# A nanobody against the dehydratase FabZ

The surface under our nanobody was made of two helices and a loop, with charged side chains standing beside exposed backbone. It belonged to FabZ, a 3-hydroxyacyl-[acyl-carrier-protein] dehydratase from Planctomycetaceae.

Here was the target: MDQEQIKECIPHRDPFLWIDEVLELSENNIHATTYINPDLPVFQGHYPDFPIMPGVLQIEMALQAGAILISRKHALEADKVPVATRINNVKFKHMVRPGDTANVYVEVTERLKDTFYMTGKIVVDGQTCTRLDFAATATDSPG

And here was the starting binder: EVQLVESGGGVVQPGGSLRLSCVASRITYGLPQMAWYRQTPGNQRDWLATISYEGATIYADSVKGRFTVSRDNAKNTVYLQMNSLRPEDTALYYCRDNLRGYWGQGTLVTVSS

Backbone model:
């Protein structure tokens, strides 16, 4: 699944679309990738002498991968879209740096009506850099 | 900009069947999660069914077991098979692109003896 197909799944667009490609997609699991481009504007300020990918943007990568999974594999009532409602147990174990390819893994562990409970991780070169739990709840789409 | 055109509406007797089609044009990225709605005069549009890109479905209780949604991604088309039709199914039927928020113009279904 390329970026054009990703745009069919979620409303996110440049400069806030953080998923480049989906490599594997099943009912409850997604494996996506994003290239950590050294030219990203965020590195001008985070940090000027020591560019590292902000942890909050790594969280966003997981949220977007989760949204793709839900949109593609799960039917929602009416015109609802998944919106993150809870993020927990975030652990940052290793830095993600310019030039890395981030492997984003998300699993739906449970669905209760309109709410999806998920785990996510960011992996670079076989090492887990970030892991989290999160929940998304289906809510009415704008427009 | 996506354009959605519904077709297949008409007049049918109670207990009959119809198959509605929703054809999309001006598509750049293909059809996302799609839905069917219906509307009677003076009322809000009622959601009937949703189908994901890969064919997962969910139905409103009022139509479950009688209506079946399906899709043909190669033709950018979504279908609504309506069986065991009742007079209360008389309505204007719409398809909707749930990602982009686009609606079709609707197709009229009349169920009367």
């Amino acid at each position: 699944m390329d970026q054009e197909q990703i745009k069919e799944c979620i409303p996110h667009r440049d400069p806030f679309l953080w998923i480049d490609e989906v490599l594997e997609l099943s009912e409850n699991n997604i494996h996506a990738t994003t290239y950590i481009n050294p030219d990203l504007p965020v590195f001008q300020g985070h940090y000027p002498d020591f560019p590292i990918m902000p942890g909050v943007l790594q969280i966003e990568m997981a949220l977007q991968a989760g949204a793709i999974l839900i949109s593609r594999k799960h039917a929602l009532e009416a015109d609802k879209v998944p919106v993150a409602t809870r993020i927990n147990n975030v652990k940052f174990k290793h830095m993600v740096r310019p030039g890395d390819t981030a492997n984003v893994y998300v699993e739906v562990t449970e669905r209760l009506k309109d709410t999806f409970y998920m785990t996510g991780k960011i992996v670079v070169d076989g090492q887990t850099c970030t892991r989290l739990d999160f929940a998304a709840t289906a809510t009415d789409s704008p427009g | 900009e996506v354009q959605l055109v519904e077709s297949g509406g008409g007049v049918v007797q109670p207990g009959g069947s119809l198959r509605l089609s929703c054809v999309a044009s001006r598509i750049t990225y293909g059809l996302p999660q799609m839905a069917w709605y219906r509307q009677t005069p003076g009322n809000q549009r009622d959601w009937l069914a949703t189908i994901s890109y890969e064919g997962a479905t969910i139905y409103a209780d009022s139509v479950k077991g009688r209506f079946t949604v399906s899709r043909d991604n190669a033709k950018n088309t979504v279908y609504l098979q309506m069986n065991s039709l009742r007079p209360e199914d008389t309505a204007l039927y719409y398809c909707r692109d749930n990602l982009r928020g686009y609606w079709g113009q609707g197709t009229l279904v009349t169920v009367s003896s």

Numbering ran sequentially along each chain, without an antibody scheme. The binder's CDR1 loop reached target Glu8 and Ser71, CDR2 ran from target Arg72 to Glu77, and CDR3 touched both the Glu8 region and Asp79.

The structures, and the effect of every edit, were inferred by computation rather than measured. Each mutant faced the incumbent, the best design up to that point.

## 1. G30H/P32R

G30H/P32R ranked worse than the starting design. In CDR1, Gly30 had hydrogen-bonded through its backbone to target Glu8, which Pro32 only grazed. The mutant could not be placed reliably, so crowding by two bulky side chains remained a guess.

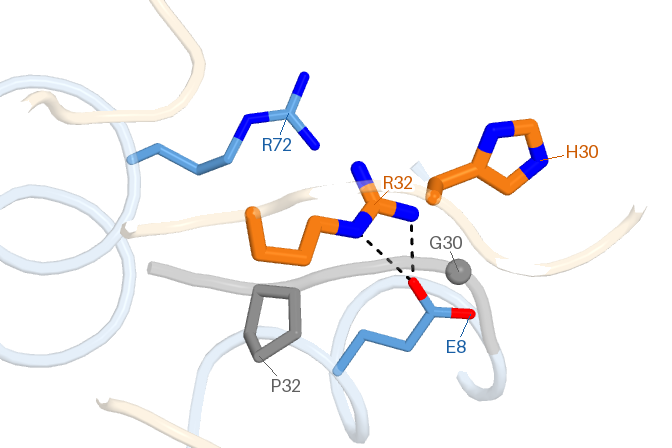
G30H/P32R near target Glu8 and Arg72, with old side chains gray, new ones orange and target residues blue. Here and below, any dashes link polar atoms that lie close in one sampled model; some don't hold up in repeat predictions, and the text doesn't count them.

## 2. E54D/A56S

E54D/A56S ranked better and became the incumbent. In CDR2, the shorter Asp54 kept the salt bridges to target Arg72 and Lys73 and added a backbone-to-backbone hydrogen bond with Arg72. Ser56 bonded to the backbone of target Ala75, which alanine had merely brushed. Either gain could have mattered.

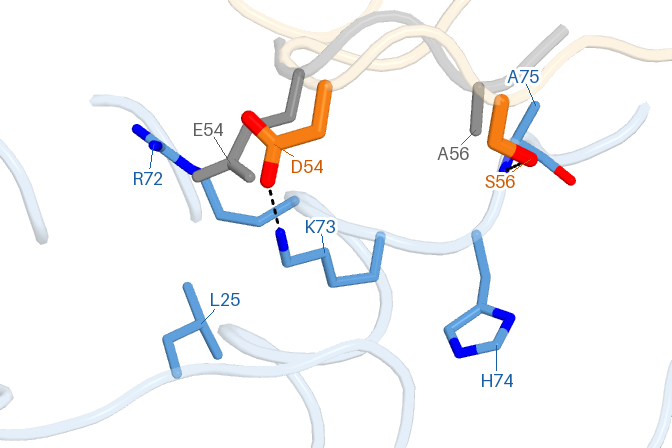
E54D/A56S beside target Arg72, Lys73 and Ala75.

## 3. G30Q/P32K

G30Q/P32K was expected to be a far weaker binder. No trustworthy pose showed what became of Gly30's bond to target Glu8. Long side chains had now fared badly here twice, perhaps through crowding, or because CDR1 needed its proline's rigidity.

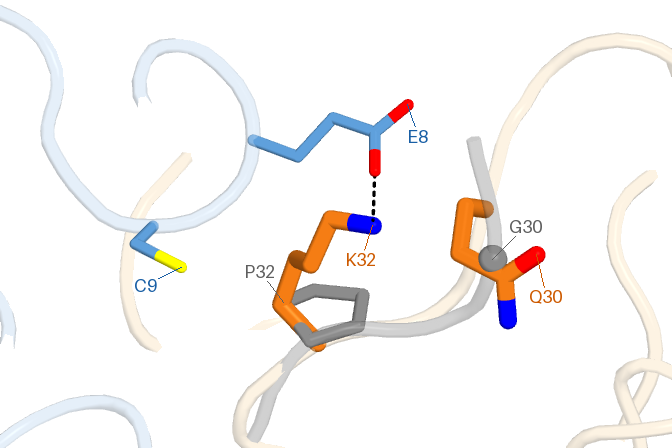
G30Q/P32K near target Glu8 and Cys9.

## 4. Y29A/S56V

With Y29A/S56V, the design ranked worse, and its placement was uncertain. Binder Tyr29 had rested against target Glu4 and Glu8, while Ser56 had bonded to the target's Ala75 backbone. Valine's lack of a hydroxyl offered one explanation, though neither edit was tested alone.

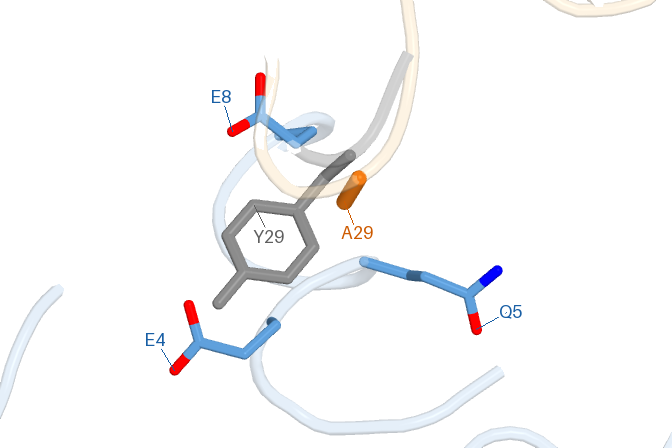
Y29A with target Glu4, Gln5 and Glu8.

## 5. Y53S/L99Y

Next came Y53S/L99Y, which ranked far worse. Binder Tyr53 had leaned on target Arg72, and Leu99, in CDR3, on target Ile10 and Pro11. Shrinking one and enlarging the other may have spoiled both fits, but no convincing complex emerged to confirm it.

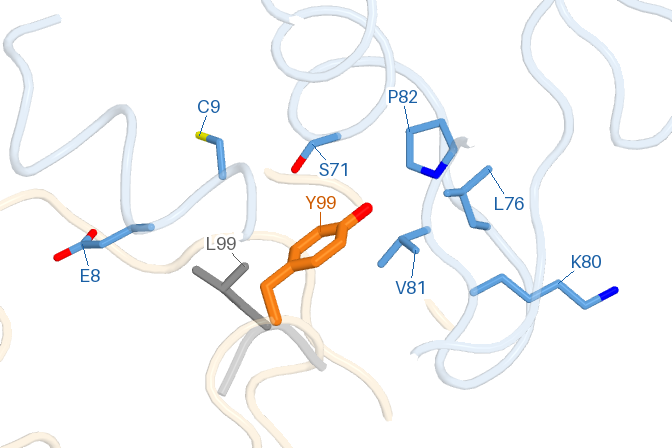
L99Y among target residues including Glu8, Cys9 and Leu76.

## 6. D54R/I58F/L99P

D54R/I58F/L99P also ranked far worse, without a dependable pose. Arginine put a positive charge where Asp54 had paired with target Arg72 and Lys73, plausibly causing repulsion. The other edits enlarged the residue lying on target Ala75 and Glu77 and swapped a packing leucine for a backbone-restricting proline.

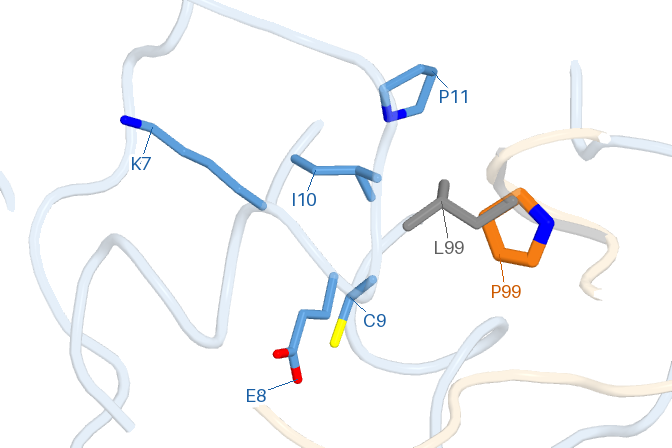
L99P laid onto the incumbent's pose, near target Glu8, Ile10 and Pro11.

## 7. Y29G/Y53M

Y29G/Y53M was expected to be a stronger binder, and both edits were carried forward. Gly29 gave up the tyrosine's packing and only skimmed target Glu8. Met53, however, kept contact with target Arg72 and reached Glu8 and Cys9 too. Its flexible chain may have repaid the loss, or glycine may have relaxed CDR1.

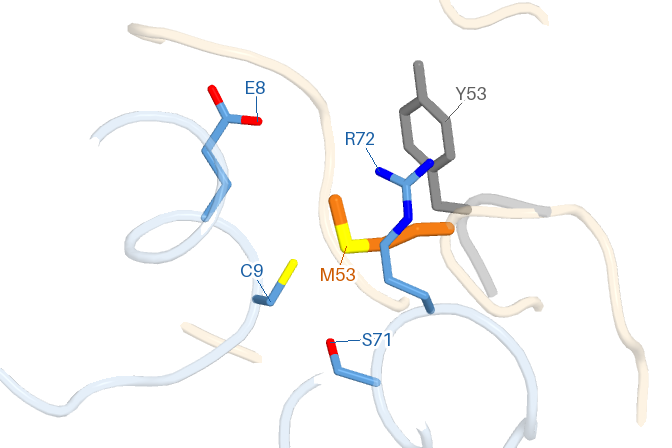
Y53M with target Glu8, Cys9 and Arg72.

## 8. Q33N/I58L

Q33N/I58L ranked far worse. Binder Gln33 had bonded to the target backbone at Ile70, Ser71, His74 and Leu76, and Ile58 had touched target Ala75. Both edits were chemically mild, yet the mutant found no reliable placement, and the contacts did not explain so large a drop.

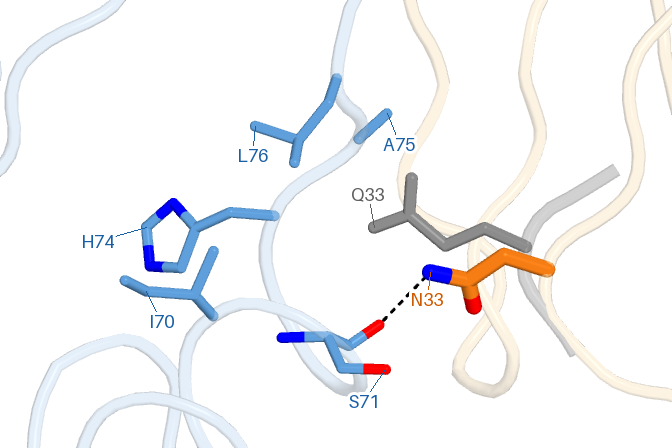
Q33N beside target Ile70, Ser71, His74 and Leu76.

## 9. Q33N/S52T

Q33N/S52T ranked better and took over as incumbent. Asn33 kept only the bond to the target's Ser71 backbone. Thr52 retained serine's bond to the target's Arg72 backbone and added packing against that residue, presumably through its extra methyl. Binder Ile58 gained target Leu76, while Thr50 and Met53 lost some packing. Asn33 had now appeared in both a loser and a winner, so the accompanying edit evidently mattered.

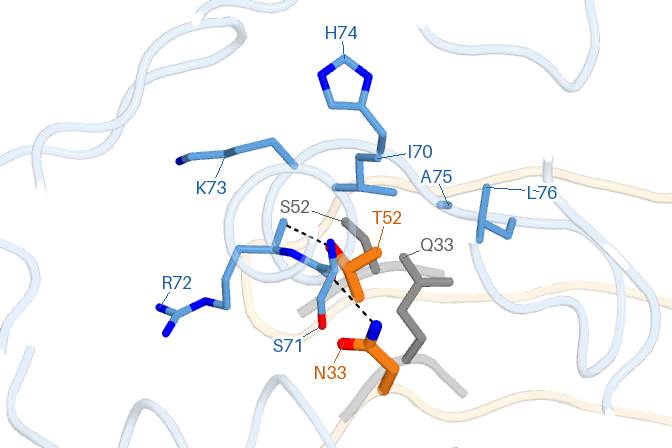
Q33N/S52T along the target stretch from Ile70 to Leu76.

## 10. T52W/D54Q/I58V

For T52W/D54Q/I58V, the expectation was a far weaker binder, with no credible pose. Tryptophan was probably too large for Thr52's place against target Arg72 and Ala75, and neutral glutamine could not replace Asp54's salt bridges. Valine also shortened the side chain covering target Ala75 to Glu77.

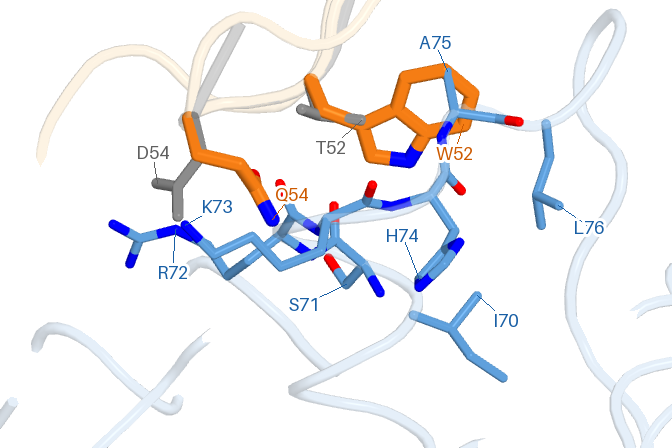
T52W/D54Q laid onto the incumbent's pose, with target Arg72, Lys73 and Ala75.

## 11. N33I/L99F

The N33I/L99F mutant ranked worse. Phe99 spread across target Lys7 to Pro11, where leucine had met only Glu8. But Ile33 touched target Ser71 without hydrogen-bonding, and the binder's framework Tyr37 lost its hold on target Ala78 and Asp79. Broader packing apparently failed to cover those losses.

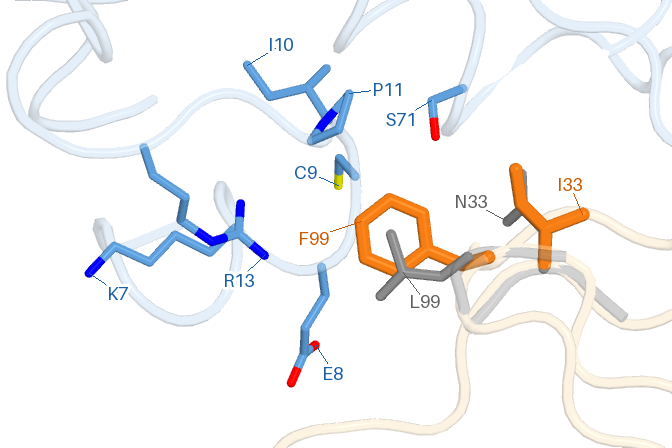
N33I/L99F with target Lys7 to Pro11 and Ser71.

## 12. T28S/G30S/I58L

T28S/G30S/I58L ranked better and was kept. Ser30 preserved the backbone bond to target Glu8 and added another through its hydroxyl. Ser28 made no lasting contact, and Leu58 covered the same target residues as isoleucine. Elsewhere, binder Arg96 regained its salt bridge to target Asp79, and Thr50 its packing against target Ala75. Notice that Asn33 and Leu58, the losing pair of mutant 8, now coexisted in a changed background.

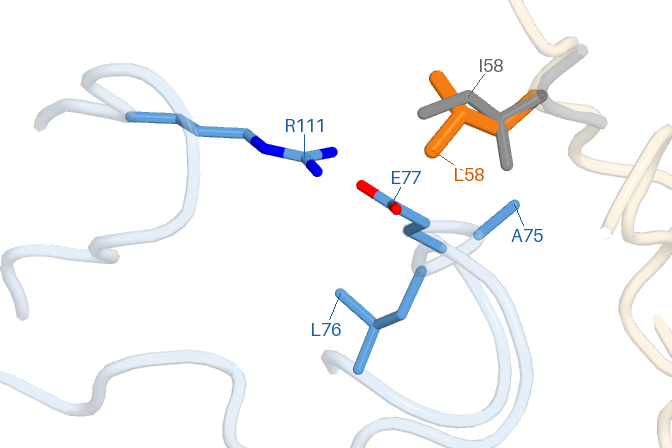
I58L against target Ala75, Leu76 and Glu77.

## 13. T52M/R96Y

T52M/R96Y was expected to bind far more weakly. It removed both the hydroxyl facing the target's Arg72 backbone and the CDR3 charge paired with target Asp79. With the new pose unresolved, either loss could have been responsible.

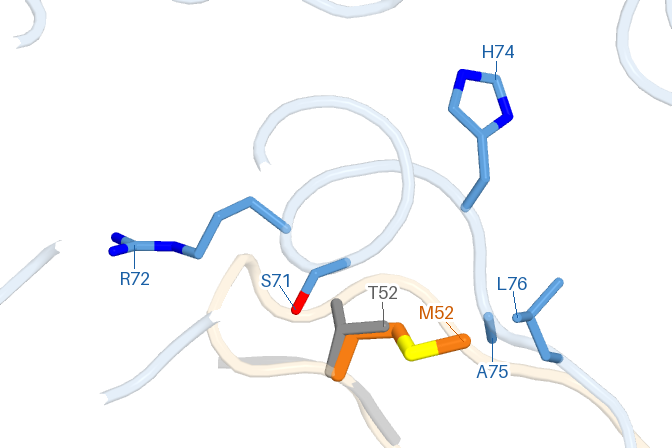
T52M laid onto the incumbent's pose, near target Arg72 and Ala75.

## 14. S30T/D54E/L58E

S30T/D54E/L58E ranked far worse and could not be positioned with confidence. Glu58 brought a negative charge to where leucine had lain against target Glu77, a plausible mismatch. Glu54 had formed salt bridges in the starting design, but its length, or Thr30's extra bulk near target Glu8, could also have contributed.

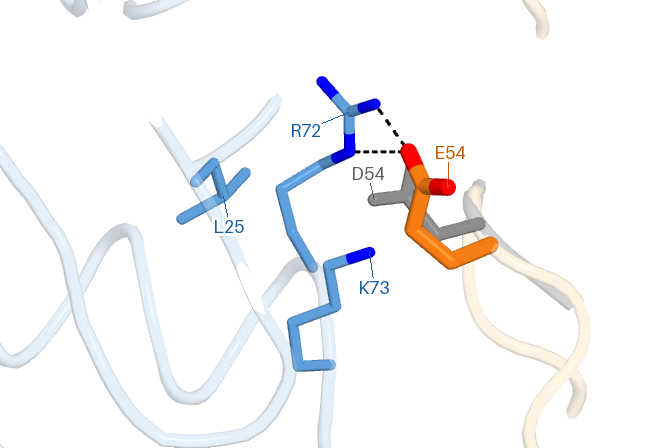
D54E with target Leu25, Arg72 and Lys73.

## 15. N33F/T50M/S56N

With N33F/T50M/S56N, a far weaker binder was expected. The replaced residues had all bonded to target backbone: Asn33 at Ser71, Thr50 at Leu76, and Ser56 at Lys73 and Ala75. Larger substitutes probably disrupted this close fit, although no clear pose showed how.

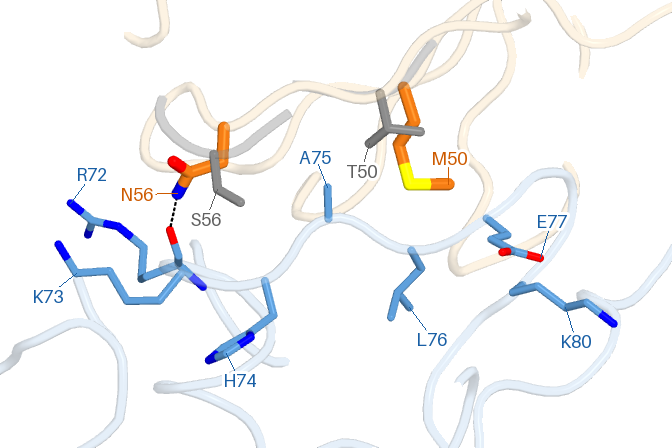
T50M/S56N near target Lys73, Ala75 and Leu76.

## 16. D54W/L99K

D54W/L99K ranked far worse. Trp54 settled against target Glu8, Cys9, Ser71 and Arg72 but forfeited the salt bridges, and Lys99 lost leucine's steady contact with target Glu8. Binder Ser30, Asn33 and Thr52 also lost hydrogen bonds, suggesting that the disturbance had spread across the interface.

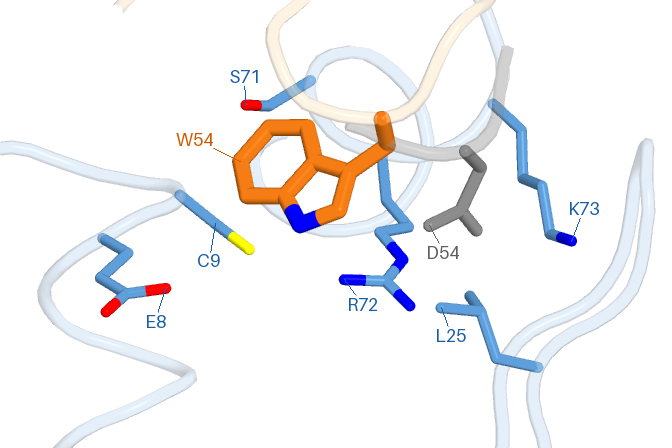
D54W among target Glu8, Cys9, Arg72 and Lys73.

## The overall best, and what FabZ wanted

Mutant 12 finished best and ranked far better than the start, having accumulated T28S/Y29G/G30S/Q33N/S52T/Y53M/E54D/A56S/I58L.

Its sequence was: EVQLVESGGGVVQPGGSLRLSCVASRISGSLPNMAWYRQTPGNQRDWLATITMDGSTLYADSVKGRFTVSRDNAKNTVYLQMNSLRPEDTALYYCRDNLRGYWGQGTLVTVSS

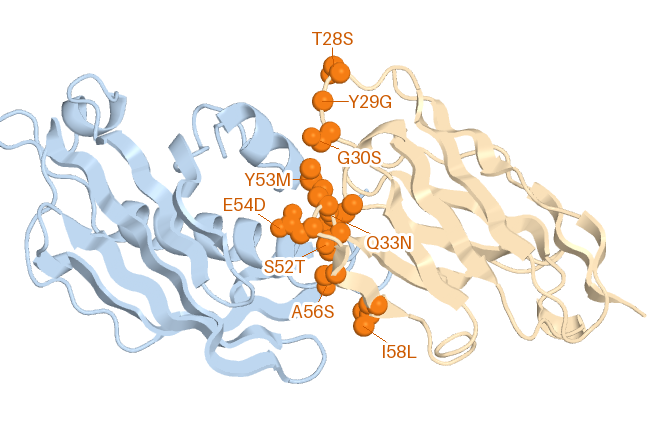
The whole final complex, with the target pale blue, the binder pale orange and side chains differing from the start as orange spheres.

So what did this surface want? Edits always came in groups, which left single-position lessons tentative. The predictions favored compact polar side chains at binder positions 33, 50, 52 and 56, bonding to the target backbone from Ser71 to Leu76, and a serine at 30 facing target Glu8. They also favored complementary charges: Asp54 against target Arg72 and Lys73, and Arg96 against target Asp79.

Around those polar contacts, the preferred packing came from binder Met53, Leu58 and Leu99, with the unedited framework residues Tyr37 and Trp47 resting on the target loop. The predictions disfavored designs that removed the acid at binder position 54, put one at 58, crowded 30 and 32, replaced Leu99, or traded small hydrogen-bonding side chains for hydrophobic bulk.